# Shaping a minibinder to a PcfK-like protein

The target is a PcfK-like protein, or possibly one domain of it, from an unclassified tailed virus of the class Caudoviricetes. Its site combines helical surfaces, a loop with exposed backbone, and a largely hydrophobic C-terminal tail.

Target sequence: MSEWTAKAAARLEDECKSGKFDKYGSAMKQAVKTALLDFCRQDDEFAQAVVQGGSFTDCMTAVGKKVKNGSISDLDAYSAAVGFYFPGARISFEMRIELCEHDGDEISRDSLLVDLSAFL

Starting sequence of the 69-residue minibinder: GRSAYPGYFIFVYADDDDDDDFYAAMYSFRGQYYININGETYPIILTREELANARETFRAFIRAYKARR

Here is the predicted structure of the unmutated complex.
């Protein structure tokens, strides 16, 4: 982990914990923080932009402005967050085909997957 | 057996009532699904049918969750 990546992660964690967010920001901040942390690990220049940029609270305000009728695509949300810190930056997704030849692609080691009924 | 393409969504809910601070989001990231309930994030499994109707799945969950509170 680079010095910039470590600084960006610390800033995002601190501001996510201590910041004041509107209703949409409160609901989405963990999702957006997770994405931004991943992007900082991918690109040290982006990590520097997060360290030197505006607050995560302001980032979440910008993302929240794109919510329509209680929803936003994840691409739009993450693009708005990236563009807040680094104007002109773009994200892309790659879709990969997986033929059902292997049942071993299971739960990530970091997650204990449950269905929604577990919360009711 | 999962879908050939991941779902791409963030659905959010927040109460507007003065004394209610309940909020939640259901979202996708890198082919995995999560629910956040009042700041706590949990990885979840969604069926193909739930993903095909993800907005209604979330809204039904919110209704059920609030009914049990």
């Amino acid at each position: 982990m680079s010095e910039w990546t470590a600084k960006a992660a610390a800033r995002l964690e601190d501001e996510c914990k201590s910041g004041k967010f509107d209703k949409y920001g409160s609901a989405m901040k963990q999702a957006v923080k997770t994405a931004l942390l991943d992007f900082c690990r991918q690109d040290d220049e982006f990590a520097q932009a997060v360290v030197q940029g505006g607050s995560f609270t302001d980032c979440m305000t910008a993302v929240g402005k794109k919510v329509k009728n209680g929803s936003i695509s994840d691409l739009d949300a993450y693009s708005a967050a990236v563009g807040f810190y680094f104007p002109g930056a773009r994200i892309s997704f790659e879709m990969r085909i997986e033929l059902c030849e292997h049942d071993g692609d299971e739960i990530s080691r970091d997650s204990l997957l449950v269905d929604l009924s577990a919360f009711l | 057996g999962r879908s050939a393409y991941p779902g791409y969504f963030i659905f959010v809910y927040a109460d507007d009532d003065d004394d209610d601070d309940f909020y939640a989001a259901m979202y996708s990231f890198r082919g995995q699904y999560y629910i956040n309930i009042n700041g706590e994030t949990y990885p979840i499994i969604l069926t193909r049918e739930e993903l095909a109707n993800a907005r209604e799945t979330f809204r039904a969950f919110i209704r059920a969750y609030k009914a049990r509170r």

All structures and binding outcomes described here are computed, and none comes from an experiment.

In the starting model, binder strand 1 pairs with the backbone of target G70 and I72, while strand 2 lies along the target helix bearing A27, A31 and D38. Strands 3 and 4 and helix 2 gather around the target's tail, including L113, L116, F119 and L120. Each variant is made from and compared with the parent sequence, the best design so far, which changes only when a variant improves on it.

## Around the target's tail

In the T57→L variant, predicted recognition of the target is about equal to that of the parent sequence. T57, in binder helix 2, only grazes target L116, and leucine finds no lasting contact. Binder Y65 gains contact with target F119, but binder I45 loses its backbone hydrogen bond to target V114. T57 stays.

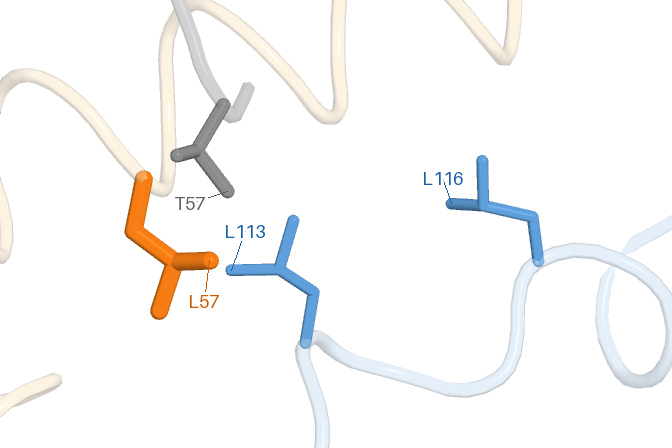
T57→L near target L113 and L116, with the old side chain in gray, the new one in orange and target residues in blue. Here and below, any dashes link polar atoms that lie close in one sampled model; some don't hold up in repeat predictions, and the text doesn't count them.

Y65→Q has essentially no effect on predicted binding. Farther along helix 2, tyrosine rests against target L120, whereas glutamine hydrogen-bonds to the backbone of target F119. The polar contact may compensate for the lost packing, and Y65 is retained.

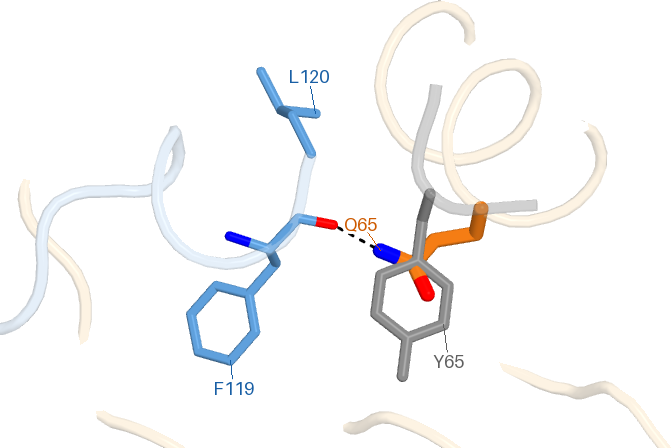
Y65→Q beside target F119 and L120.

With M26→I, computed binding comes out about equal to that of the parent sequence. This strand 2 methionine only brushes target L116, and isoleucine makes no persistent contact, so the position seems to contribute little directly. M26 stays.

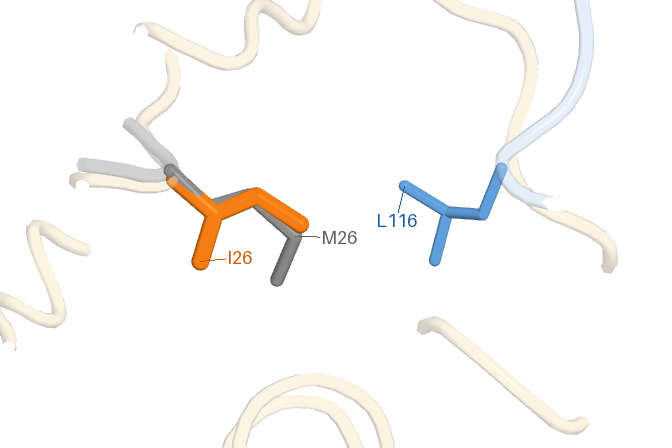
M26→I near target L116.

## The helical face and the paired strand

Within the binder, G39→D increases predicted affinity for the target. The loop glycine scarcely reaches target Q30, but aspartate forms a salt bridge with target K29. Pairing opposite charges plausibly explains the gain, although binder F29 also picks up contact with target F39. D39 enters the parent sequence.

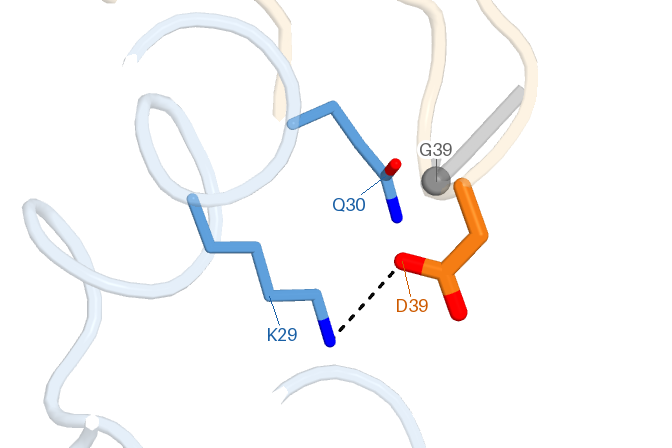
G39→D with target K29 and Q30.

The Y23→D variant is predicted to bind less avidly than the parent sequence. The strand 2 tyrosine covers target S26 and A27, a surface that a short, charged side chain would probably cover poorly. The variant cannot be placed reliably on the target, so its contacts are unknown. Y23 stays.

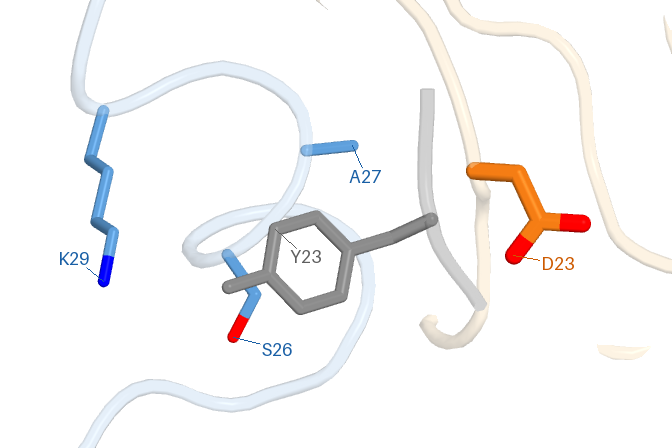
Y23→D, laid onto the earlier design's pose, with target S26, A27 and K29.

With F11→Y, the models suggest that the binder may well bind just as before. Either ring on strand 1 lies against target S71, and the added hydroxyl finds no new target partner. F11 is retained.

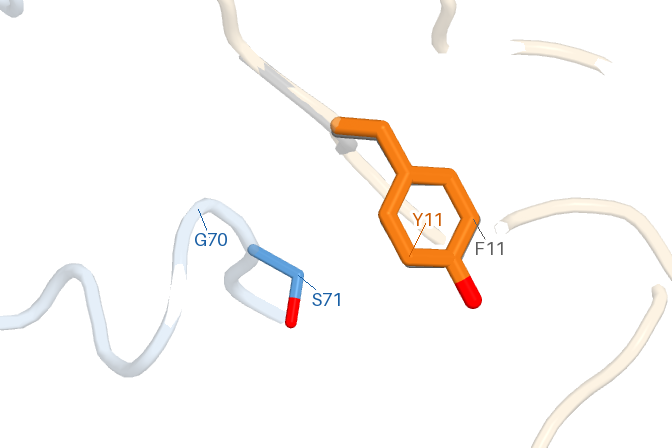
F11→Y beside target G70 and S71.

In the Y8→G variant, predicted recognition improves over the parent sequence. Tyrosine, in the loop before strand 1, leans on target D74, which glycine hardly touches. The contacts alone do not explain the gain, though glycine may let the loop settle more comfortably. G8 is carried forward.

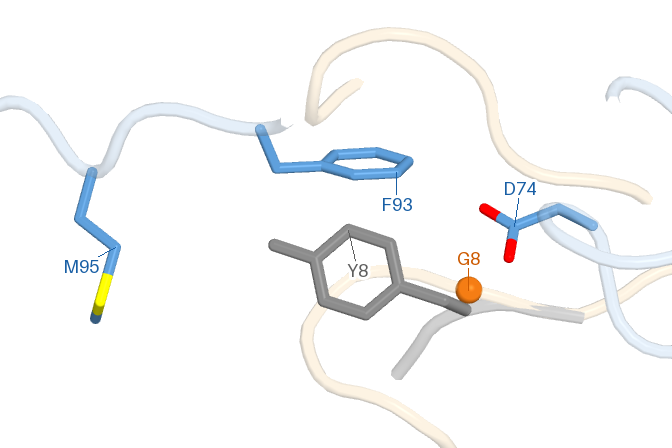
Y8→G with target D74, F93 and M95.

A25→M greatly weakens predicted binding. The strand 2 alanine just skims target A27, while methionine presses against both A27 and M28. Binder I10 loses contact with target Y78, and binder S28 loses its hydrogen bond to target D74. The long side chain may wedge apart neighboring parts of the interface, and it is discarded.

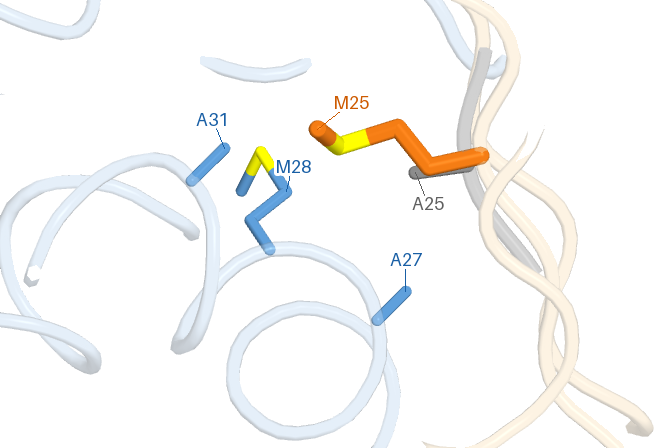
A25→M facing target A27, M28 and A31.

With A25→D, computed binding comes out about the same as for the parent sequence. Aspartate contacts target A27 without extending to M28. Since even a charge is tolerated, methionine's reach looks like the source of its penalty. A25 stays.

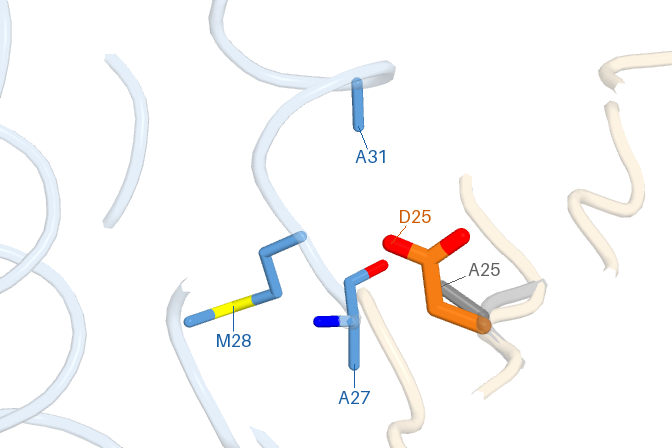
A25→D facing target A27, M28 and A31.

The binder's F11→S substitution decreases its predicted affinity. Serine only grazes target G70 and S71, and binder R55 loses its hydrogen bond to that same S71. Together with the tolerated tyrosine, this suggests that a ring helps seat the target loop. F11 stays.

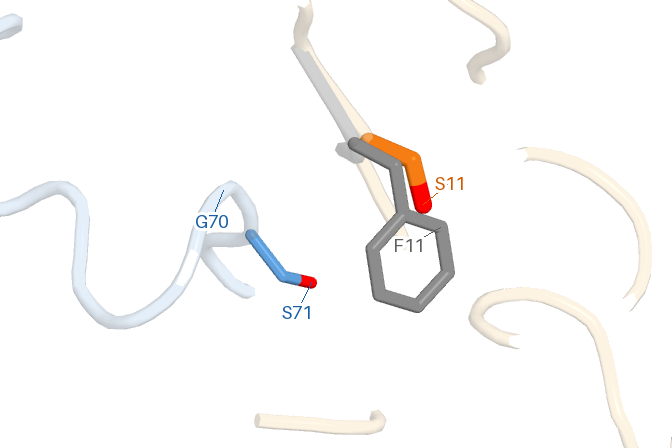
F11→S beside target G70 and S71.

The I10→S variant is expected to bind less avidly than the parent sequence. Isoleucine projects from strand 1 among target M28, I72, D74 and Y78. Serine keeps the backbone hydrogen bond and contact with I72 but loses the others. Strand pairing apparently needs hydrophobic filling beside it, and I10 is retained.

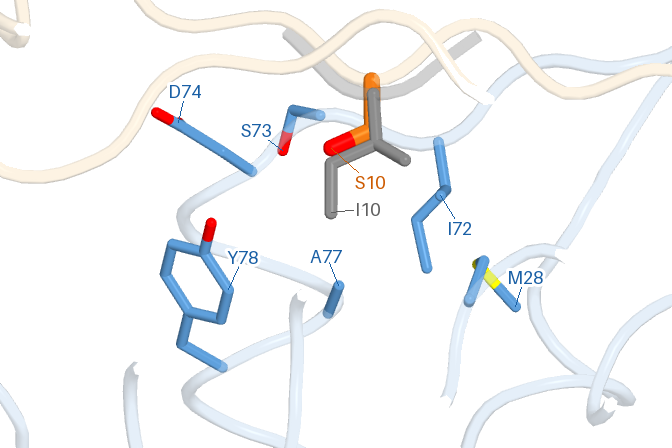
I10→S among target M28, I72, S73, D74, A77 and Y78.

## The charged rim and the aromatic contacts

With R68→A, the binder may well bind more avidly, according to the prediction. The helix 2 arginine touches target L120 and hydrogen-bonds to its backbone, and alanine gives up both interactions. Elsewhere, binder Y5 gains a hydrogen bond to target D74 and contact with L75, while binder D16 settles against target K23. The benefit may therefore be indirect. A68 joins the parent sequence.

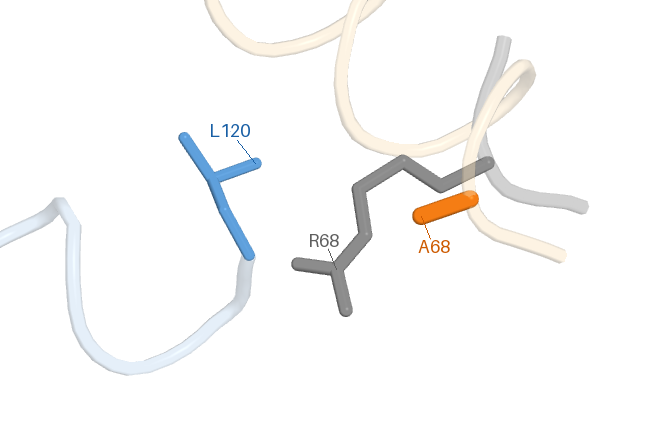
R68→A near target L120.

In the variant combining F29→Y, D39→E and F61→H, predicted recognition is far poorer than in the parent sequence. On strand 2, Y29 adds a hydrogen bond to target D38 but loses contact with target F39. Binder E39 preserves aspartate's interactions with target K29 and Q30. On helix 2, H61 loses phenylalanine's packing against target L116 and F119, and the binder shifts position. Losing that hydrophobic contact is a plausible cause, but no substitution is tested alone. None is kept.

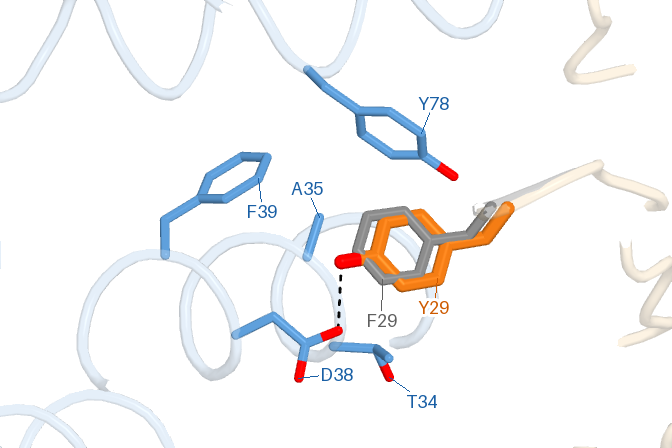
F29→Y with target T34, A35, D38, F39 and Y78.

Y27→W greatly weakens predicted binding. The larger ring on strand 2 keeps tyrosine's contact with target A31 and also reaches Q30. However, binder Y5, D16 and F29 lose their packing against target L75, K23 and F39, respectively. Fitting tryptophan into this sequence may disturb the wider interface, and the variant is set aside.

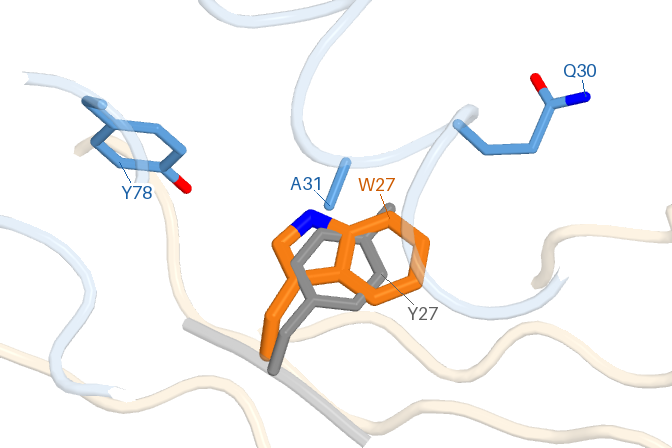
Y27→W with target Q30, A31 and Y78.

With D16→E, computed binding comes out weaker than for the parent sequence. Both loop residues touch target K23, but only aspartate forms the salt bridge. The charge is unchanged, so glutamate's extra methylene probably misplaces the carboxylate. D16 stays.

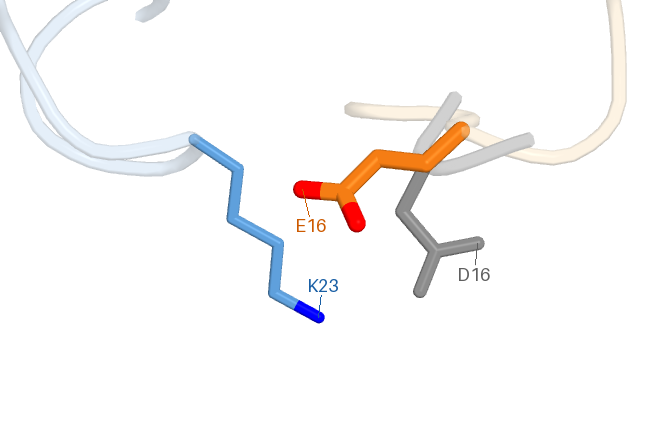
D16→E beside target K23.

Together, D16→T, R30→F and Q32→K decrease the binder's predicted affinity. T16 loses the salt bridge to target K23, and loop residue F30 trades arginine's salt bridge with target D38 for packing against target F93. On strand 3, glutamine's faint contact with target R109 disappears. The lost charge pairs may account for the decline, though their effects cannot be separated. The parent sequence stands.

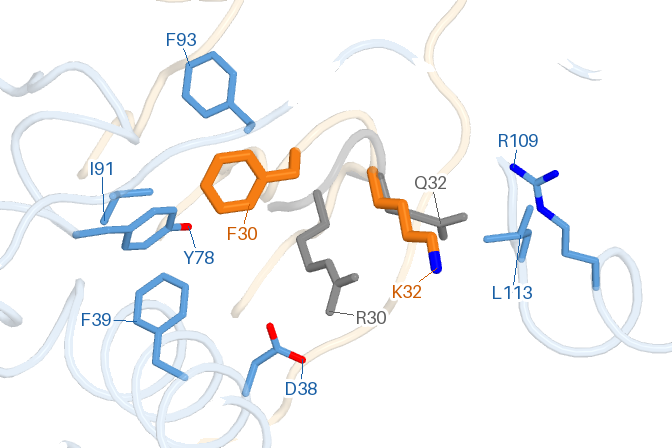
R30→F and Q32→K with target D38, F39, Y78, I91, F93, R109 and L113.

The variant carrying Y27→W, N36→S and A64→E is predicted to bind more avidly than the parent sequence. W27 now spans target Q30, A31 and T34. On strand 3, serine largely withdraws from target Q30, where asparagine rested, and on helix 2, glutamate keeps alanine's contact with target L120. Since tryptophan alone fares badly, its companions matter. The smaller S36 may make room for the ring, but a contribution from E64 cannot be excluded. All three are carried forward.

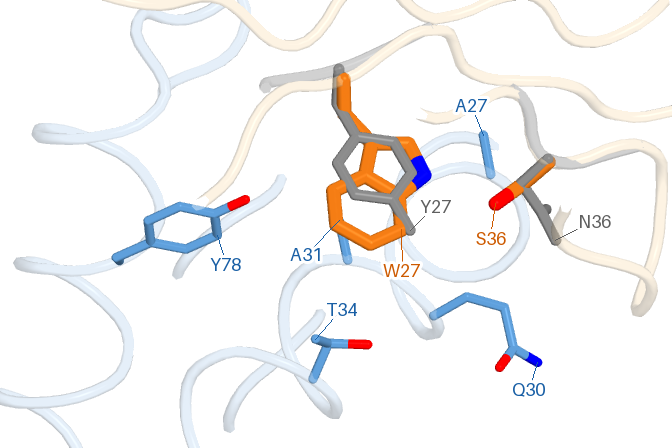
Y27→W and N36→S with target A27, Q30, A31, T34 and Y78.

## The binder loop along the tail

With I45→V, the binder may well bind just as before in the models. Valine exchanges isoleucine's contact with target L113 for one with D115, while the backbone hydrogen bond to target V114 persists. That bond may matter more than the choice between these similar side chains. I45 stays.

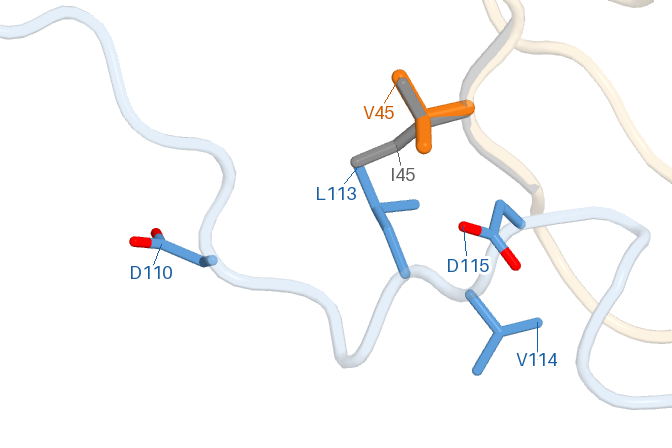
I45→V with target D110, L113, V114 and D115.

In the variant combining D16→I, A25→I and I44→E, predicted recognition is far poorer than in the parent sequence. I16 cannot form the salt bridge to target K23, I25 reaches target M28 as methionine did, and loop residue E44 loses isoleucine's hydrophobic contact with target L116. The binder shifts, and strand 1 loses packing against target A27, G70 and Y78. Any of the substitutions could contribute, and none is kept.

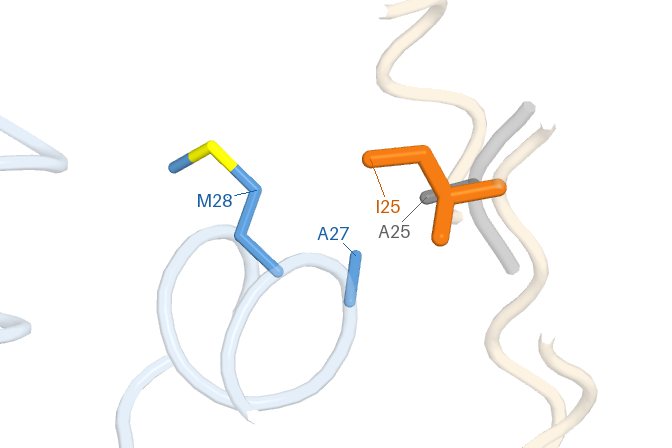
A25→I facing target A27 and M28.

## The whole interface

The best design overall carries Y8→G, Y27→W, N36→S, G39→D, A64→E and R68→A. It is predicted to bind far better than the starting design, and its interface is modelled with confidence.

Final sequence: GRSAYPGGFIFVYADDDDDDDFYAAMWSFRGQYYISINDETYPIILTREELANARETFRAFIREYKAAR

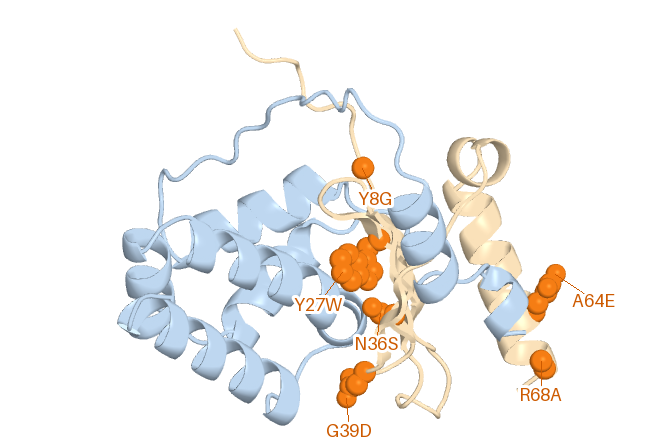
The final complex, with the target in pale blue, the binder in pale orange and side chains that differ from the start as orange spheres.

The predictions favor a binder strand paired with target G70 and I72, supported by hydrophobic side chains at binder positions 10 and 12 and an aromatic ring at 11. Binder rings at 23, 27 and 29 cover the target's helical face, with tryptophan at 27 favored only in the company of S36 and E64. Nonpolar binder residues, including I44, L46 and F61, hold the target's tail, aided by a backbone hydrogen bond from position 45.

Around this core, the models favor complementary charges: binder D16 for target K23, binder D39 for target K29, and probably binder R30 for target D38. They also prefer small residues at binder positions 8 and 68. They disfavor side chains at 25 that reach target M28, a longer acid at 16, and small polar replacements at 10, 11 or 23. Polar residues at 44 and 61 also look risky, although that evidence comes only from combined substitutions.